Q: What is the target?

A: It is a DinB-like domain-containing protein from Chloroflexota, possibly just one domain of the full protein.

Q: And the site?

A: It is a mostly helical surface with an adjoining loop, offering a mix of charged, polar and nonpolar side chains. All structures and binding outcomes here are computed predictions, and none comes from an experiment.

Q: The target sequence is: MNAQIQEFWNLNRMYVQLRDELMLALSDQDLSYSPGGDNPSLGELCRELGETQYAYAQSFKTFEVDFSYRTNDDGYLTSVAKLQAWYTQLDAELEAALEAVTDDDVANKQMERGGYQVPVHISLDILREALLIFYGKVSVYAKAMGLPLTQTWQDWIG

The starting design, a 93-residue minibinder, is: MSRRERLRRALRRLKAEIRREALRYIVKNPEPEDVEEVKREAAAGFREKLREIFPEDDPELQEEVYERFVRRFDGWIDEQAEVIREIREERRR

The two are predicted to dock like this:
């Protein structure tokens, strides 16, 4: 793995631990919660996170992010077990995609993002930001639901 | 914190660690024979660590905790492996 990508990957595993801790705190019934208005359900947020990670993993093979990617599987809206398996598979797919990125790709390629381009390492930073935005949204849902999140969650997200 | 509460936290942490490690393995090796190997390894690892947590406690309680873990883990890992196999099938054309 390229050294810059390896540094991202090592740090990313620490952040992803919060996603996994969230899955341990959820019941299937919790996934239907929404604070109302145009806000998605918690299950929809969780599915969107997985779709985002999939799109980014594919982009490290093609050097274009497909922002239109959507799964057709509504099982992710109602099953925590299915989300856990999917996320673990997505992590392996992302790792494999990042292992295939060469030093030349990092130095010389741009990631196409639907009308503008960024260096590969910036696209990695944007993927991490999507995860942090997800945690920011979930923190609000979890407080409204009284969900018992860990002390680590409270220390990192608030 | 009470001895009972420390024990519950230790068990919860141990179970979570075993499940996480097992899930990472079956993502790459989801076939039934690999899943059965993971079950054996998880059961053995849990029993060994359980002895460290309960060095002087009632062996009858230890066996009850062990049997409950194995039963729940086996059901859980089978469900996870099925989902992973389904995802792999969808990715094939």

Where does that leave us?

A: The calculation cannot place this binder on the target with any certainty. Each candidate adds mutations to the running best, initially this design, and is compared with it.

Q: What does Pro32Glu+Val83Leu do?

A: Predicted affinity increases, and this becomes the running best. The binder now has a well-defined position, with Leu83 in its third helix resting against target Ala81 and Lys82. Glu32, in a loop, makes no lasting target contact. Leucine's longer nonpolar side chain plausibly fills space that valine cannot, but the mutations arrive together, so neither can take the credit alone.

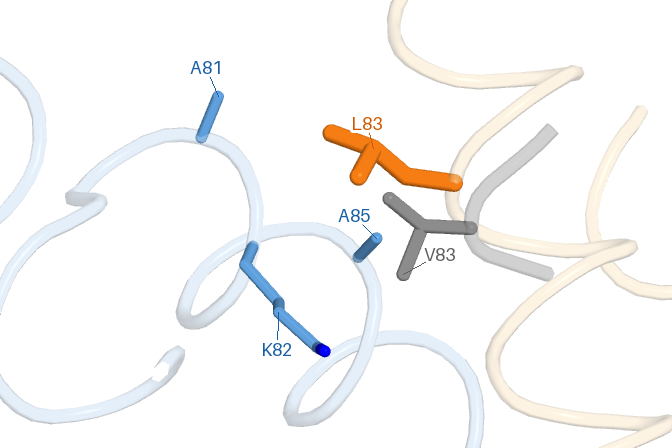
Val83Leu near target Ala81, Lys82 and Ala85, with the old side chain gray, the new one orange and target residues blue. Only one of the repeated predictions is pictured each time, with dashes for its possible hydrogen bonds; only those that persist from model to model count as bonds in the text.

Q: What about Val27Phe, in the first helix?

A: It ranks far worse and is dropped. Binder Val27 sits against target Thr88 and Gln89, whereas with phenylalanine the binder has no reliable placement. The ring may be too large for a spot that suits a compact side chain.

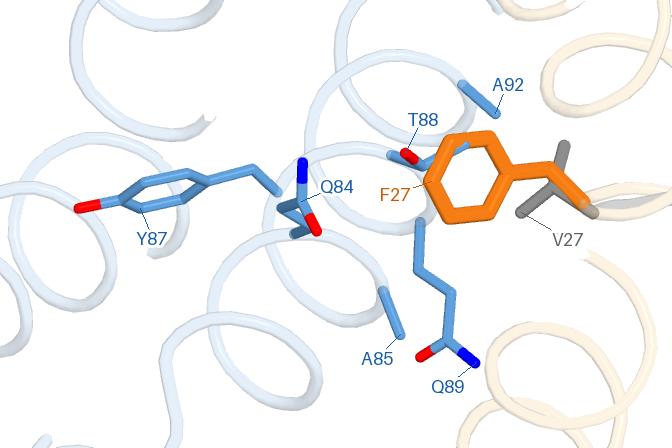
Val27Phe laid onto the earlier design's pose, near target Thr88, Gln89 and Ala92.

Q: And Val27Gln+Arg91Asn?

A: The calculation strongly disfavors the pair, and the docking becomes uncertain. Besides replacing Val27, it removes binder Arg91, which lies against target Tyr54, hydrogen-bonds to Gln89 and forms a salt bridge with Glu93. Asparagine is short and uncharged, and glutamine makes position 27 polar. Either change could be responsible.

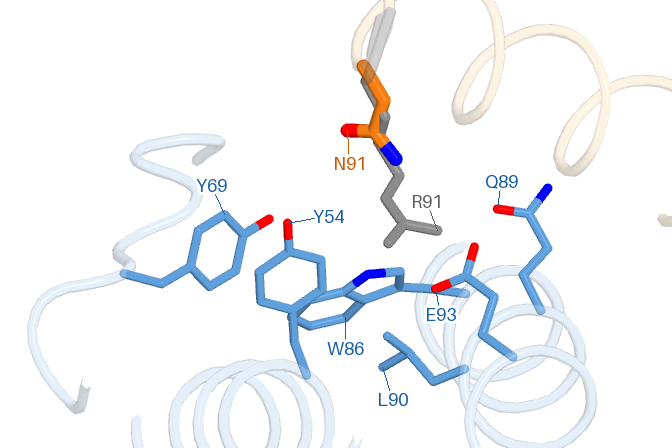
Arg91Asn laid onto the earlier design's pose, near target Tyr54, Gln89 and Glu93.

Q: How does Gln80Lys+Arg91Leu fare?

A: The modelled interface deteriorates sharply, leaving no dependable binding position. In the running best, binder Gln80 hydrogen-bonds to the backbone of target Ala81 and touches Ala85. Lysine changes that side chain's shape and charge, while leucine at 91 can form neither a salt bridge nor a side-chain hydrogen bond. Their effects cannot be separated.

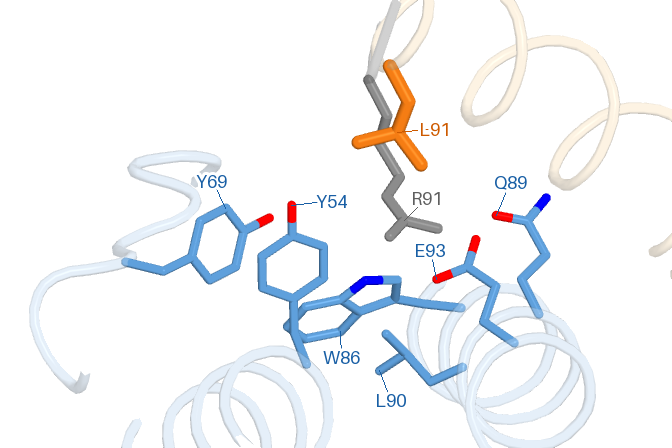
Arg91Leu laid onto the earlier design's pose, near target Tyr54, Trp86 and Glu93.

Q: What happens with Leu83Trp?

A: Predicted affinity decreases greatly. Binder Leu83 fits against target Ala81 and Lys82, but the tryptophan variant finds no clear placement. Both residues are hydrophobic, so the likely difficulty is fitting a broad, rigid ring system against the target helix.

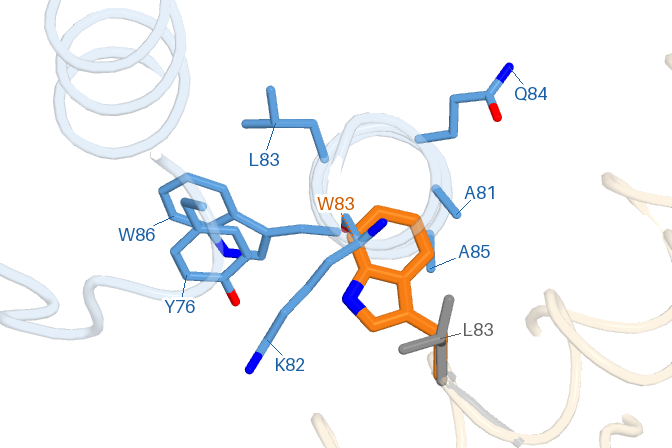
Leu83Trp laid onto the earlier design's pose, near target Ala81, Lys82 and Ala85.

Q: Where does Arg24His rank?

A: Far worse, with the binder's position now in doubt. Binder Arg24 only grazes target Glu95, which hardly explains so large an effect. One possibility is that a long, positive side chain attracts that glutamate in a way the shorter, mostly neutral histidine cannot.

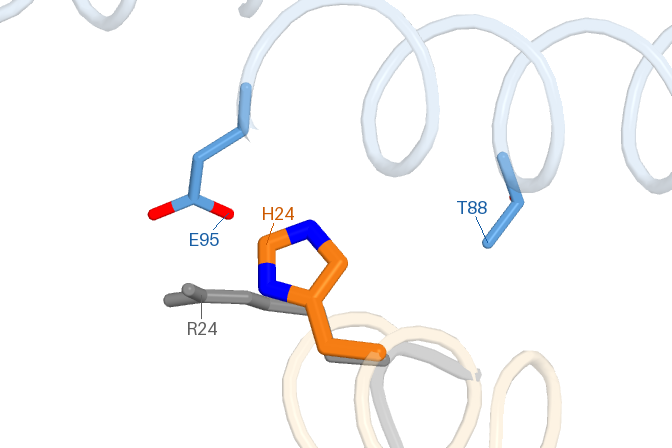
Arg24His with target Thr88 and Glu95.

Q: What is the prediction for Glu90Asp?

A: It is expected to hurt, and no trustworthy pose emerges. Binder Glu90 forms a salt bridge with target Lys82 while lying near the like-charged Asp73. Aspartate keeps the charge but is one carbon shorter, so it may reach the lysine less easily. It also tends to support helices less well.

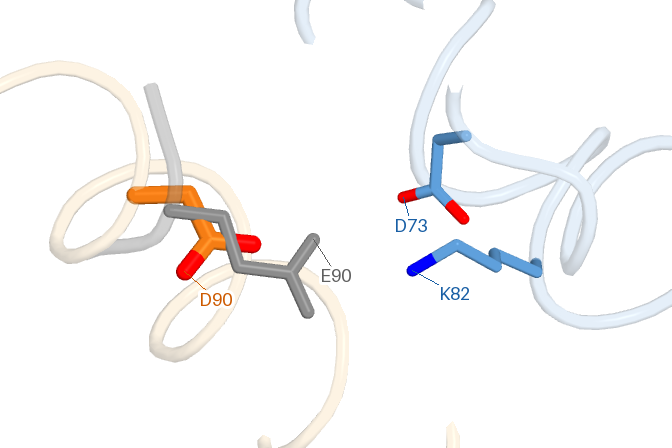
Glu90Asp with target Asp73 and Lys82.

Q: And Arg91Lys?

A: This is strongly disfavored by the calculation, which no longer settles on a binding arrangement. Here binder position 91 changes alone, and keeping its positive charge is not enough. Arginine's flat guanidinium group, with several hydrogen-bond donors, probably serves target Tyr54, Gln89 and Glu93 together better than lysine's amine can.

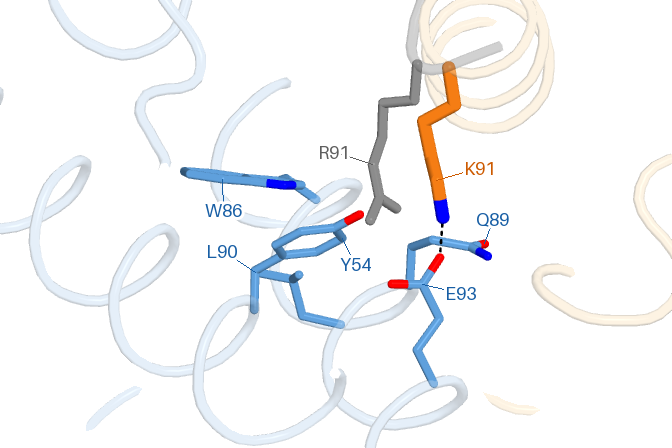
Arg91Lys with target Tyr54, Gln89 and Glu93.

Q: What comes of Ile87Val?

A: The candidate ranks far worse and lacks a credible pose. Binder Ile87 nestles among target Lys82, Ala85, Trp86 and Gln89. Valine is just one carbon smaller, which suggests that this hollow needs to be filled closely.

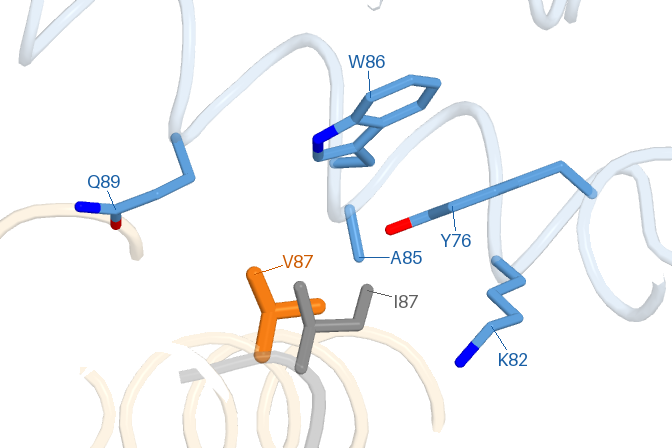
Ile87Val with target Lys82, Ala85, Trp86 and Gln89.

Q: How about Leu23Ile?

A: It is expected to hurt badly, and the docking is again unresolved. Binder Leu23 only brushes target Thr88, so the contacts offer little explanation. Isoleucine branches closer to the backbone and might disturb how the first helix sits within the binder.

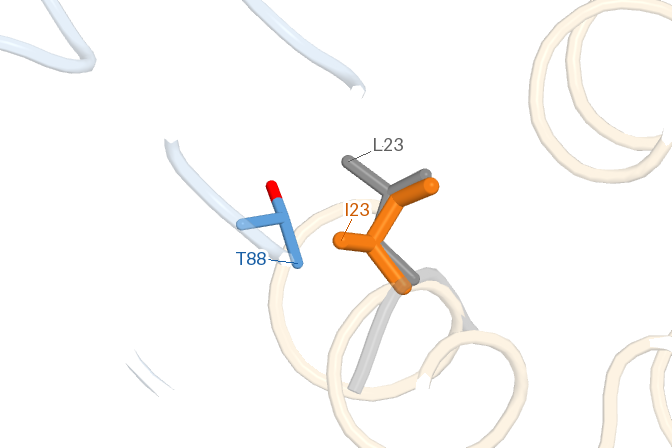
Leu23Ile with target Thr88.

Q: What does Glu79Trp bring?

A: A large decrease in predicted affinity, with no secure placement. Binder Glu79 makes only glancing contact with target Ala81. Tryptophan removes a charge and adds bulk at the interface's edge, but that faint contact does not reveal why the loss is so large.

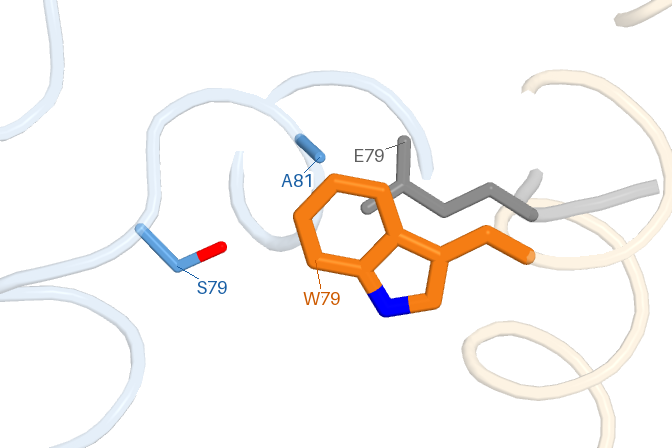
Glu79Trp with target Ser79 and Ala81.

Q: And Gln80Leu+Glu90Arg?

A: The modelled interface deteriorates severely, and the binder's location becomes unclear. Leucine cannot make binder Gln80's hydrogen bond to the target backbone. Arginine at 90 might suit target Asp73, but it gives up the salt bridge and brings positive charge near Lys82. Either mutation, or both, may be to blame.

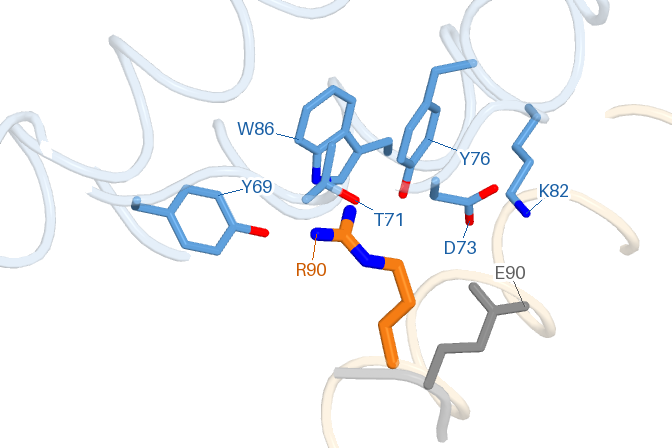
Glu90Arg laid onto the earlier design's pose, near target Asp73, Tyr76 and Lys82.

Q: How does Ile84Phe compare?

A: It ranks worse, without a convincing pose. Binder Ile84 lies against target Ala85 and Gln89, and its backbone hydrogen-bonds to Gln89. An aromatic ring may prevent the close approach that this bond requires.

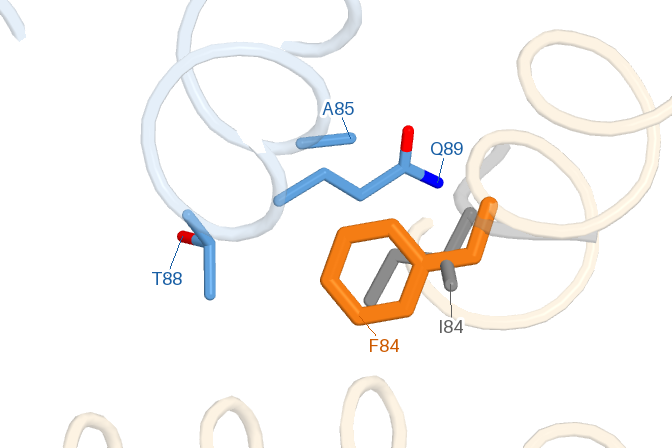
Ile84Phe with target Ala85, Thr88 and Gln89.

Q: What about Arg20Lys?

A: The calculation favors it, so it joins Glu32 and Leu83 in the running best. Neither residue at this first-helix position holds a persistent target contact in this comparison, and binder Ile84 loses its side-chain contact with target Gln89. The contacts do not account for the gain.

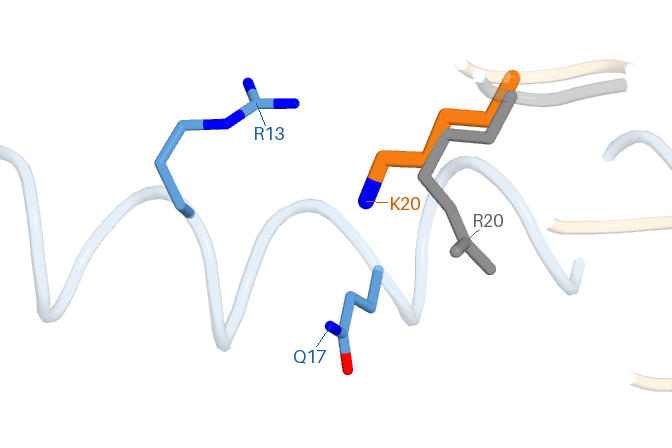
Arg20Lys with target Arg13 and Gln17.

Q: What is the effect of Glu32Ile?

A: Predicted affinity increases, and the mutation is carried forward. Neither side chain at this loop position keeps contact with the target, but binder Lys28 gains a salt bridge to target Glu95. The effect is presumably indirect: removing a nearby negative charge may free the lysine, or the loop may shift.

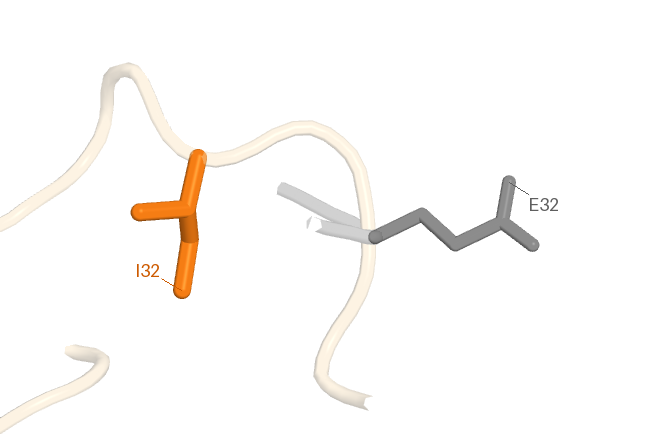
Glu32Ile with the old binder laid onto the new pose, and no target residue close enough to be drawn.

Q: And Leu83Ala?

A: It is expected to hurt and is not kept. Binder Ala83 still touches target Lys82 but loses Ala81. Elsewhere, binder Glu79 and Gln80 settle against Ala81, and binder Lys28 against target Ala92. However, Ile84 loses its backbone hydrogen bond to target Gln89, and Ile87 loses contact with that same residue. Leucine appears to be the right size to keep the third helix seated.

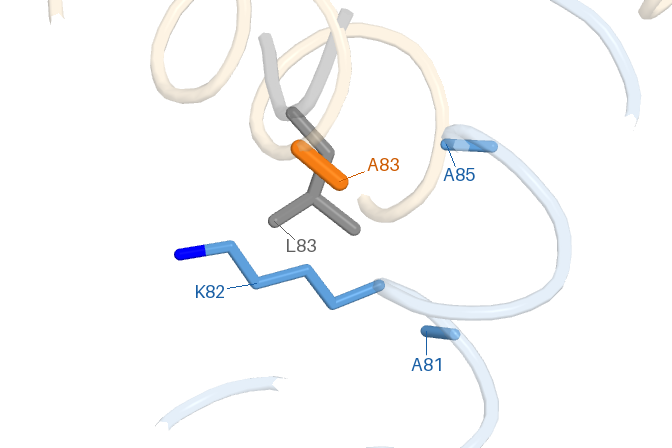
Leu83Ala with target Ala81, Lys82 and Ala85.

Q: What does Ile84Val do?

A: The modelled interface improves, making this the running best. Binder Val84 retains the backbone hydrogen bond to target Gln89 while giving up isoleucine's contact with Ala85. Together with the phenylalanine result, this suggests that room is limited and the backbone bond matters more than side-chain bulk.

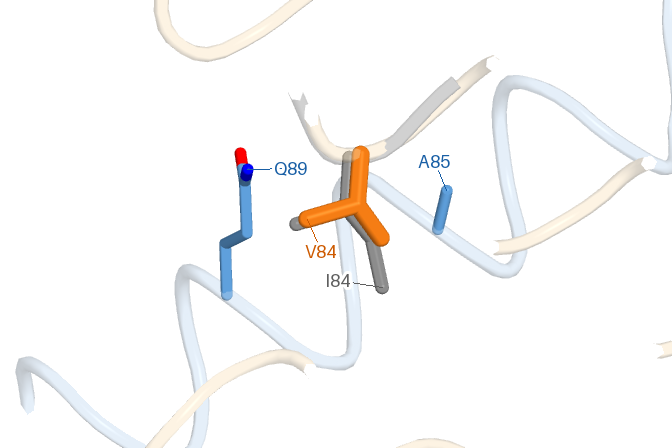
Ile84Val with target Ala85 and Gln89.

Q: Which design is best overall?

A: The one carrying Arg20Lys+Pro32Ile+Val83Leu+Ile84Val. It ranks far better than the start, and its interface is predicted with confidence.

Its sequence is: MSRRERLRRALRRLKAEIRKEALRYIVKNPEIEDVEEVKREAAAGFREKLREIFPEDDPELQEEVYERFVRRFDGWIDEQAELVREIREERRR

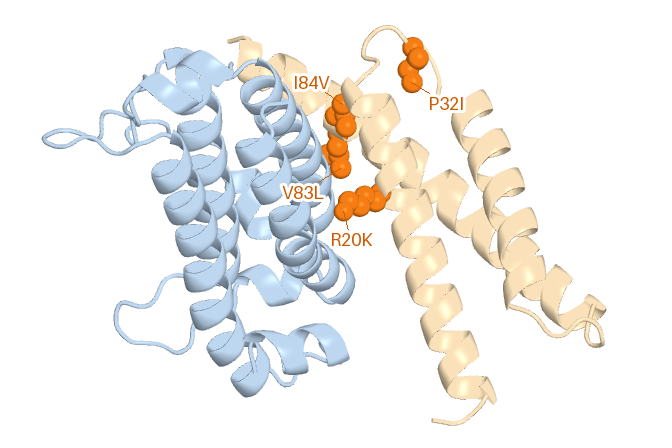
The whole final complex, with the target pale blue, the binder pale orange and side chains that differ from the start as orange spheres.

Q: What does this target want from a binder?

A: The predictions favor closely fitted aliphatic side chains along the target helix that runs through Ala81 to Glu95. On the binder's third helix, that means Leu83 against target Ala81 and Lys82, Ile87 among Lys82, Ala85, Trp86 and Gln89, and a small Val84 whose backbone bonds to Gln89. From the first helix, Leu23 meets target Thr88, and Val27 meets Thr88 and Gln89.

Around this core, they favor long polar and charged side chains. Binder Gln80 hydrogen-bonds to the backbone of target Ala81 and Ala85, though it is never mutated alone. Binder Glu90 pairs with target Lys82 despite nearby Asp73, and Arg91 pairs with Glu93. In the final model, binder Arg24 and Lys28 both form salt bridges to target Glu95, and Lys20 forms one to target Asp20. Away from the target, loop position 32 does better with isoleucine than with glutamate.

The calculation disfavors large aromatic rings at binder positions 27, 79, 83 and 84, smaller side chains at 83 and 87, and histidine at 24. Even Leu23Ile, Glu90Asp and Arg91Lys lower predicted affinity, so shape and reach appear to matter alongside charge and hydrophobicity.